Interviewer: The target is an anti-sigma factor antagonist: MPEEVQKVLTFEIERDGNTAVVKCQGRLVAGTTEEFQRKVKLLLPETKVVVVDLAELAYVDSTGLGTLVRLYASARQQGCEFKLLHLGKQLRNVLKMTNLLSVFGETEDHGINIA

The starting antibody Fv is: VH: QVQLVQSGAEVKKPGASVKVSCKASGYTFTSYAISWVRQAPGQGLEWMGVIYSSGSTSYAQKLQGRVTMTTDTSTSTAYMELRSLRSDDTAVYYCARATILGFDVWGQGTTVTVSS VL: DIQMTQSPSSLSASVGDRVTITCRASEDVAERLSWYQQKPGKAPKLLIYAIDFLETGVPSRFSGSGSGTDFTLTISSLQPEDFATYYCQQLYKGFTFGQGTKLEIK

This is the structural model for those sequences.
Amino acid sequence: MPEEVQKVLTFEIERDGNTAVVKCQGRLVAGTTEEFQRKVKLLLPETKVVVVDLAELAYVDSTGLGTLVRLYASARQQGCEFKLLHLGKQLRNVLKMTNLLSVFGETEDHGINIA
Amino acid sequence: QVQLVQSGAEVKKPGASVKVSCKASGYTFTSYAISWVRQAPGQGLEWMGVIYSSGSTSYAQKLQGRVTMTTDTSTSTAYMELRSLRSDDTAVYYCARATILGFDVWGQGTTVTVSS
Amino acid sequence: DIQMTQSPSSLSASVGDRVTITCRASEDVAERLSWYQQKPGKAPKLLIYAIDFLETGVPSRFSGSGSGTDFTLTISSLQPEDFATYYCQQLYKGFTFGQGTKLEIK
């Protein structure tokens, strides 16, 4: 069996006053979620809106989905709005089938909520 | 005050249908899903289905084909209709406001008794 | 559908006891695990969401833990008002409940 596909996640954080945008590339999966969760969680107390830009996210597994749910729960407890942006067709399907789409809303290309 | 108030108790014969209403107040109705849960006497909670603000529904496999969930946004009211009733449909039926984190607000319950 | 199995089905305990109730999912639920308390004749009440986040107004003697498929609700020092039936629920694929754990006074 070939080796596992390389589990790489990179992300950049851009801050603009009360808003932070986290631009993700690669795979949000078991093994890549810990650093992501730690870094984004640090934003929540200092930020009114955190947006995770998923335009270049290639894949998410159940661990990745769980990480997003925990960040959403943490944001809710701290009064921080947590949003997803640029849901591709595949990721929208995953979110729909796992009961997440209704909460993260219509934030695809024509529903951008952040400047 | 966030509230879900359900219609009153129903007594039905086998083969009939029942439609339970759930009126929401104290929050923006179109911002949340409504889920329905039933509980037979002495039994646990059984999830029946959910209706999202879009009008999309998802039903428990066991009830697929017998249940219809709808909303009327002008009255902030959700409805659950269960058809072809059987005696084992006797239960308390709850509506609940559903979020990805949990069902945080529940109606008071509606007793539906199915007997010949 | 994801099956949720609670253990034990019933439990007798005294005021002041530490109580633990477990819940096992048939597959990973992606952190989408909640706990409810239900008293006779009343609707369920949300206690804990996302495994270990306490809902507003829930006493700190309640705590949740677990990961993947195995989850635990703990009451650190049982109070008279805690005698009730407890349900876990997964919210990942559908919204299925465990069968419940009835907590009774000893």

How does it sit?

Designer: It lies across a largely helical surface. Numbering is sequential along each chain; binder residues carry VH or VL, and the rest are the target's. VH I100 and VH L101 settle around Y72. VL CDR2 meets R70, R76 and Q77, while the VL CDR3 backbone hydrogen-bonds to N99. All structures and binding outcomes here are predictions from modeled complexes, not measurements.

Interviewer: Do VH I100L and VL G94S leave predicted affinity intact?

Designer: Yes, it stays about the same. The leucine keeps Y72, L100 and V103 and adds F104, while the serine loses glycine's backbone hydrogen bond to N99. The effects may offset each other. The start remains the working design.

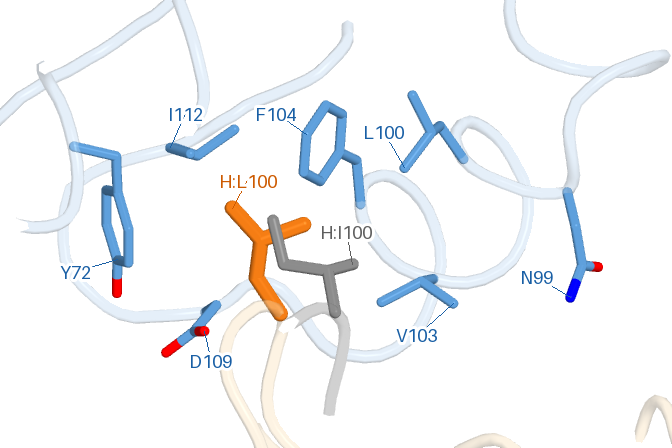
VH I100L near Y72, L100, V103 and F104, with the old side chain gray, the new one orange and target residues blue. Here and below, any dashes link polar atoms that lie close in one sampled model; the text goes by what most predictions agree on, which may be fewer bonds.

Interviewer: Does a candidate with VH Y52N, VH S58K, VH T99D and VL F95M outperform it?

Designer: Yes, it is predicted to bind better. VH N52 stays against S102 but gives up tyrosine's hydrogen bond to N99, and VL Y92 loses its backbone bond there too. Two previously idle positions engage: VH K58 touches N99, and VH D99 hydrogen-bonds to Y72. VL M95 shifts from N99 to V103. No single mutation can take the credit, and all four enter the working design.

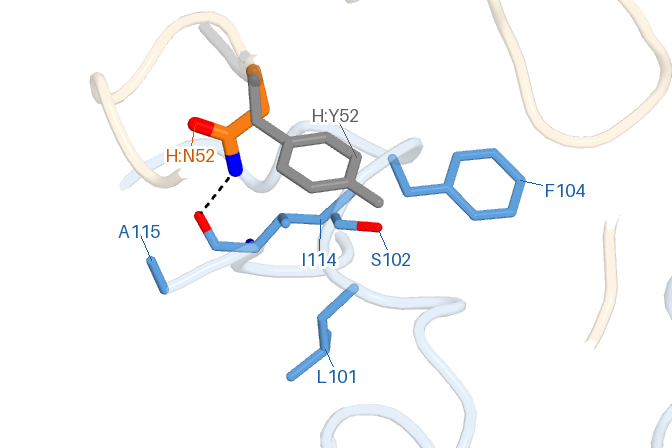
VH Y52N near S102 and F104, with the old binder laid onto the new pose.

Interviewer: Does VL Y92F tighten or loosen the modeled complex?

Designer: Neither. Both rings rest on L65 and T98, so the hydroxyl seems dispensable, although VH I100 slips off V103. The tyrosine stays.

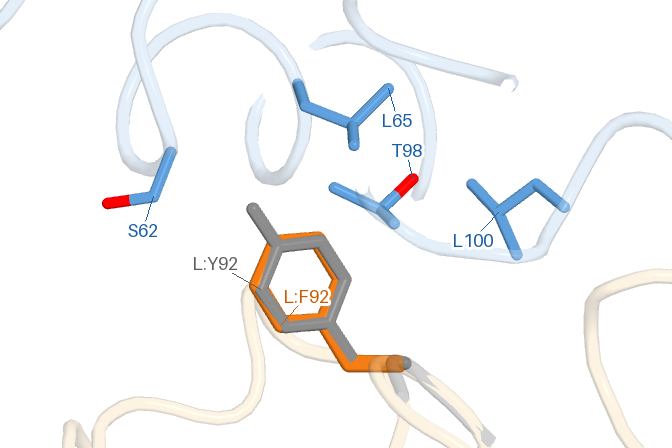
VL Y92F beside L65 and T98.

Interviewer: How would VH A33K, VH D99T, VL R32K and VL E55D change engagement?

Designer: They weaken it greatly in the prediction and are discarded. VH T99 drops the hydrogen bond to Y72. VL D55, a carbon shorter than glutamate, loses the salt bridge to R76. VH K33 only grazes V103, where alanine fitted, and VL M95 leaves that residue too. VL K32 keeps arginine's contacts with V69 and L100. The damage may be cumulative.

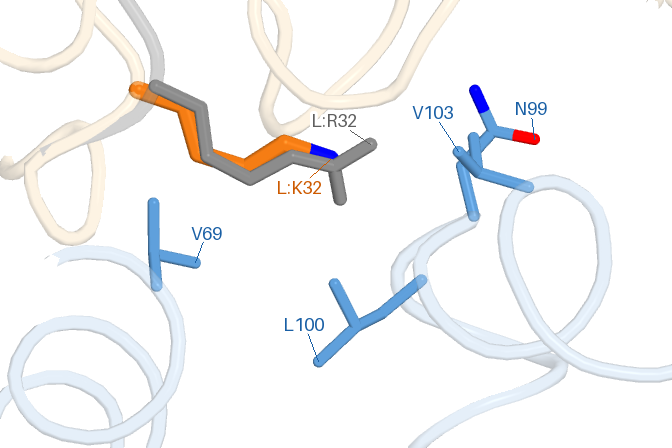
VL R32K near V69 and L100.

Interviewer: Does affinity survive VH I100F, VL D28E, VL F53L and VL L54I?

Designer: No, predicted affinity drops sharply, and the set is rejected. Beforehand, VH I100 nestles among V69, Y72, V103 and F104, VL F53 covers the helix from R70 to Q77, VL D28 hydrogen-bonds to S62, and the VL L54 backbone bonds to Q77. Afterward the binder cannot be placed reliably, so contacts cannot identify the cause.

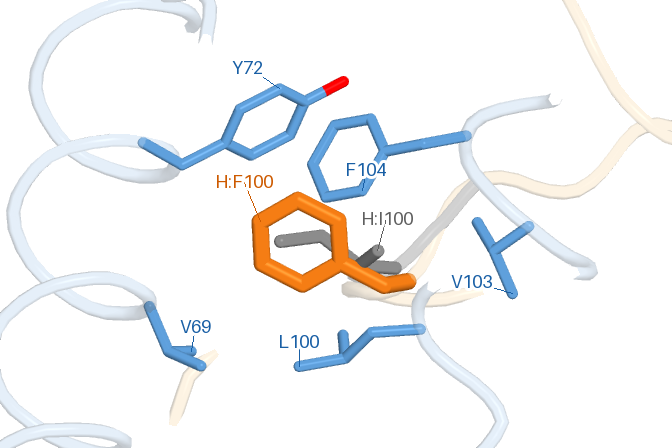
VH I100F with V69, Y72, V103 and F104.

Interviewer: Does the VL Y49D candidate outperform the working design?

Designer: No, it underperforms in the model. This framework tyrosine lies against A73 and R76 and hydrogen-bonds to Q77. Aspartate trades all that for a salt bridge to R76, while VH D104 loses its own bridge to that arginine. The charge pair seems merely to change hands at the cost of the ring's packing, so tyrosine stays.

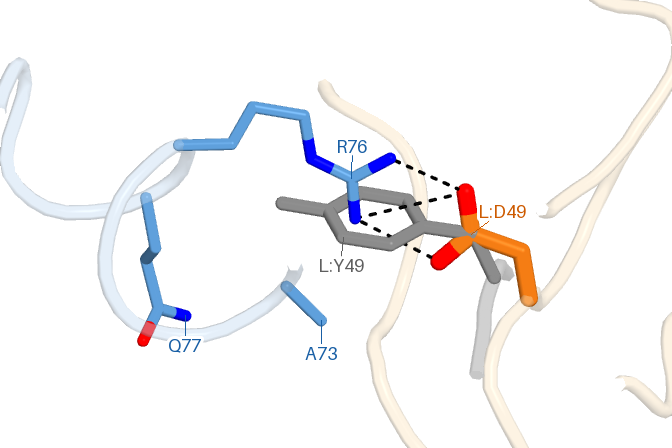
VL Y49D beside A73, R76 and Q77.

Interviewer: Does VL R32M tighten or loosen the modeled complex?

Designer: It tightens it. Arginine touches V69 and L100, whereas methionine keeps only V69. Elsewhere, VH V50 meets V103 and the VL L91 backbone bonds to N99, though VH K58 and VH I100 lose contact with N99 and V103, respectively. A flexible, uncharged side chain probably suits this hydrophobic patch better than a positive charge, which is costly to withdraw from water. Methionine joins the working design.

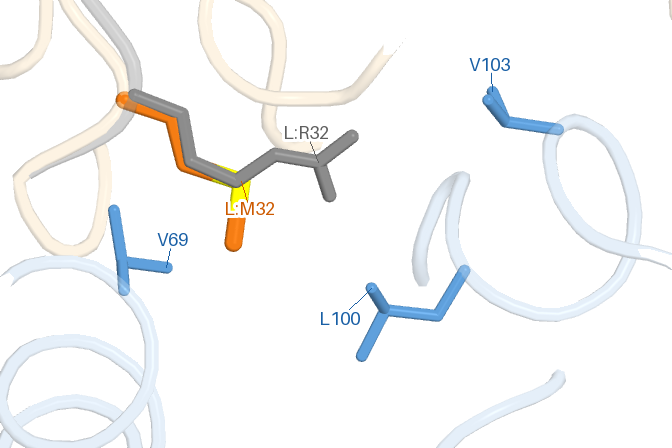
VL R32M near V69, L100 and V103.

Interviewer: What do VH V50Y and VL Y92N do to engagement?

Designer: Predicted engagement is about unchanged. VH Y50 keeps V103 and adds hydrogen bonds to N99 and S102. VL N92 retains T98 and the backbone bond to N99 but releases L65, which VL A30 and VL M32 now touch. The contacts rearrange without evident benefit, and neither mutation is kept.

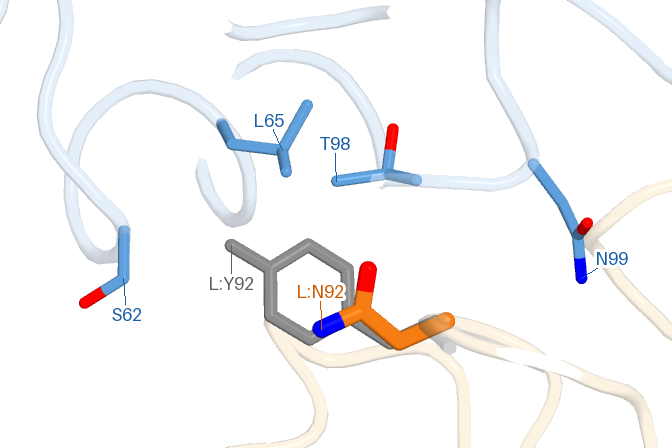
VL Y92N near L65, T98 and N99.

Interviewer: Does VL G94S by itself leave predicted affinity intact?

Designer: Yes. This time the backbone bond to N99 survives, and VH K58 gains a hydrogen bond there. A main-chain contact can tolerate a small side chain, but serine offers no advantage, so glycine stays.

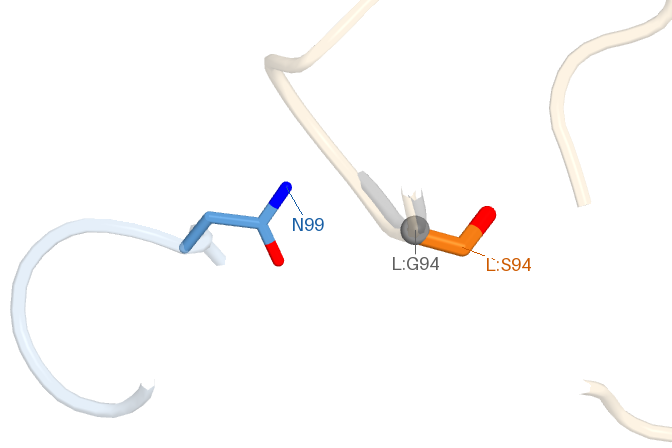
VL G94S beside N99.

Interviewer: Does a candidate with VH T57S and VL A50G beat the working design?

Designer: No, they are predicted to perform alike. VH S57 only brushes S102, from a position with no steady contact before. VL G50 preserves the backbone bond to R70, which needs no side chain. Neither is adopted.

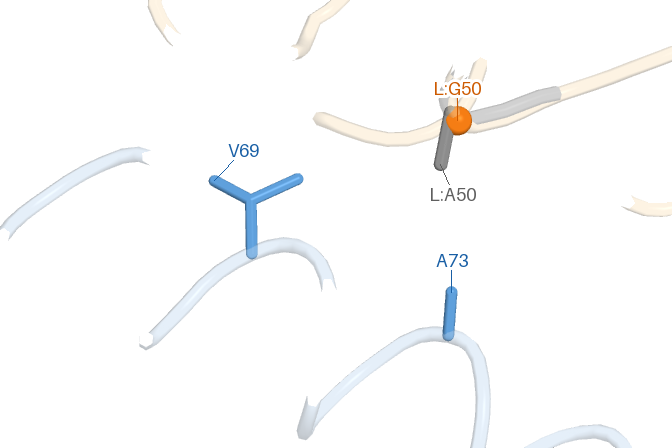
VL A50G near V69 and A73.

Interviewer: Do VH N52Y and VL K93I tighten or loosen things?

Designer: Neither; the modeled complex is about as tight. The restored tyrosine exchanges a hydrogen bond to the S102 backbone for one to N99 and leaves V103. Isoleucine rests on T98, where lysine made only glancing contacts nearby. Both are set aside, and the tie cautions against crediting VH N52 alone for the earlier gain.

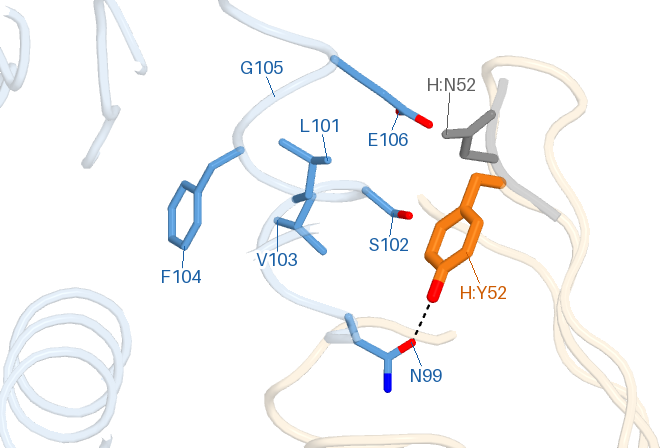
VH N52Y near N99, S102 and V103.

Interviewer: How would VH A33D, VH T57Y, VL F53Y and VH L101T change engagement?

Designer: They leave it much the same in the prediction. VH D33 swaps V103 packing for a hydrogen bond to S102, and VH Y57 stays idle. VH T101 and VL Y53 retain the old packing, the first adding a hydrogen bond to R76, the second to S74 and the R70 backbone. Such bonds may only replace those made with water. The working design stands.

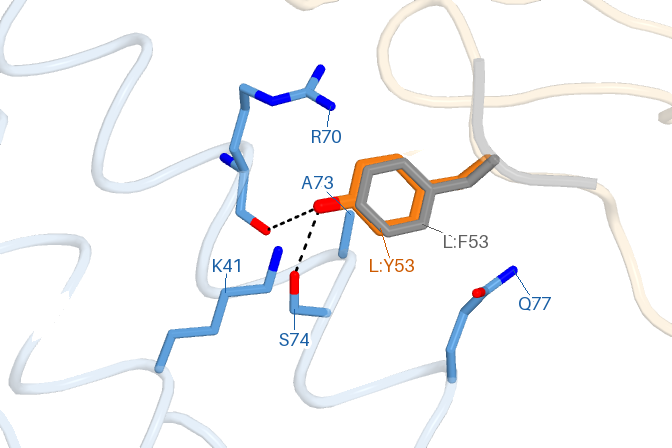
VL F53Y along R70, A73, S74 and Q77.

Interviewer: Is predicted affinity intact with VH T30R?

Designer: Yes. Neither residue touches the target steadily, so the new charge apparently finds no partner. Threonine stays.

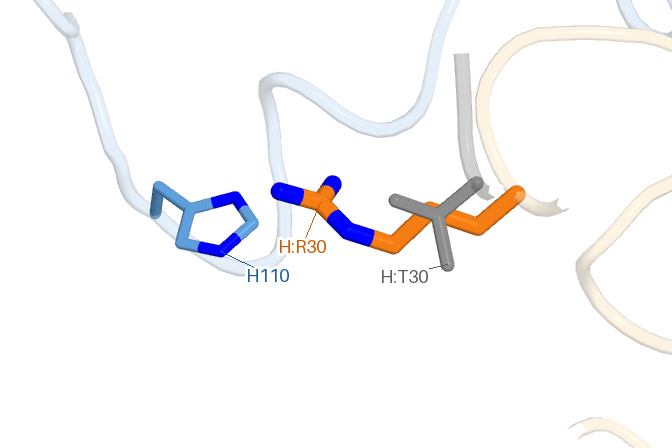
VH T30R with the target's H110.

Interviewer: Does a candidate with VL A50S, VL D52A, VL F53N and VL E55M outperform the working design?

Designer: No, it is predicted to bind less well and is dropped. VL A52 and VL M55 forfeit the salt bridges to R70 and R76, and VL S50 loses the backbone bond to R70. VL N53 touches only Q77, where the ring also covered R70, A73 and S74. VH D99 picks up a bridge to R76, apparently too little to compensate.

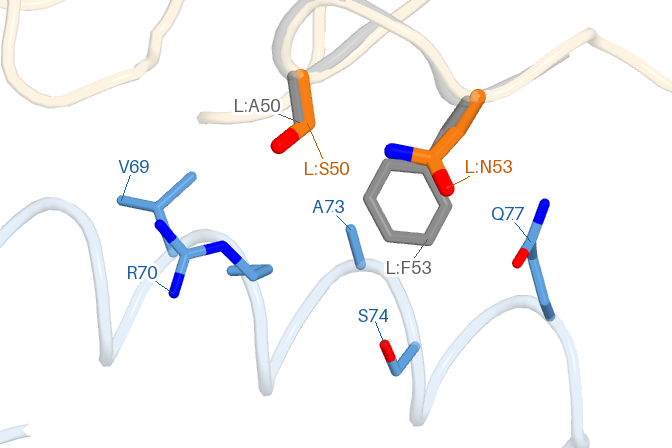
VL F53N and VL A50S near R70, A73, S74 and Q77.

Interviewer: Do VH D99E and VL E31A tighten or loosen the modeled complex?

Designer: They tighten it, and both are kept. The longer VH E99 retains the hydrogen bond to Y72, bridges to R76 and reaches H110, while VH I100 gains I112. VL A31 still touches G66 and R70 but gives up V69 and the salt bridge to R70. The extra reach plausibly helps, though neither mutation is tested alone.

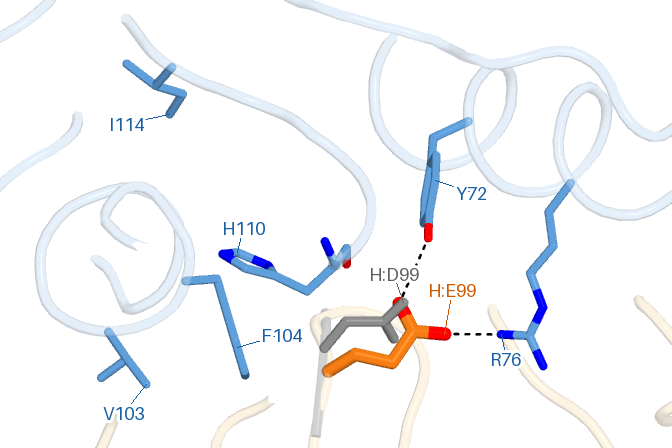
VH D99E among Y72, R76 and H110.

Interviewer: Which design comes out best overall?

Designer: That one, with a confidently modeled interface and far better predicted binding than the start. It carries VH Y52N, VH S58K, VH T99E, VL E31A, VL R32M and VL F95M.

Its sequences are: VH: QVQLVQSGAEVKKPGASVKVSCKASGYTFTSYAISWVRQAPGQGLEWMGVINSSGSTKYAQKLQGRVTMTTDTSTSTAYMELRSLRSDDTAVYYCARAEILGFDVWGQGTTVTVSS VL: DIQMTQSPSSLSASVGDRVTITCRASEDVAAMLSWYQQKPGKAPKLLIYAIDFLETGVPSRFSGSGSGTDFTLTISSLQPEDFATYYCQQLYKGMTFGQGTKLEIK

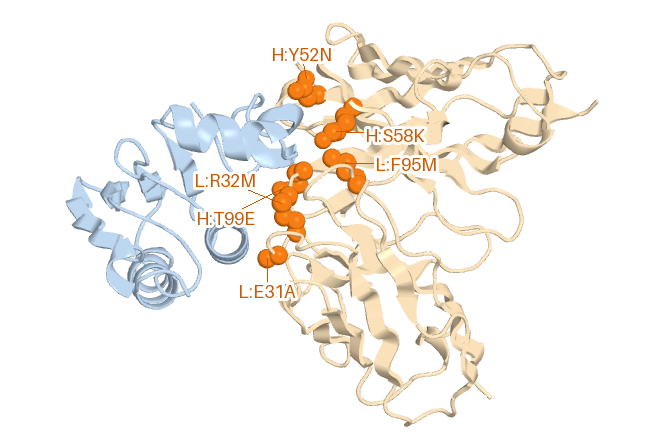
The whole final complex, with the target pale blue, the binder pale orange and side chains that differ from the start as orange spheres.

Interviewer: What does this target want from a binder?

Designer: The predictions favor uncharged, hydrophobic side chains over V69, Y72, L100, V103 and F104: methionine at VL 32, the one gain traced to a single mutation, and isoleucine or leucine at VH 100. They favor aromatic rings at VL 49 and VL 53, along the helix bearing A73 and Q77. The target's arginines suit acidic partners, with aspartate at VL 52 for R70 and glutamates at VL 55 and VH 99 for R76, although the acid at VL 31 appears expendable. N99 is held largely by the VL CDR3 backbone, where some side chains can vary.

Avoid trading the VL 49 ring for a charge, stripping VL CDR2 of its acids and ring together, or placing a positive charge at VL 32. Extra hydrogen bonds around S102 and S74, or substitutions at positions without steady contact, bring no predicted gain on their own in these candidates.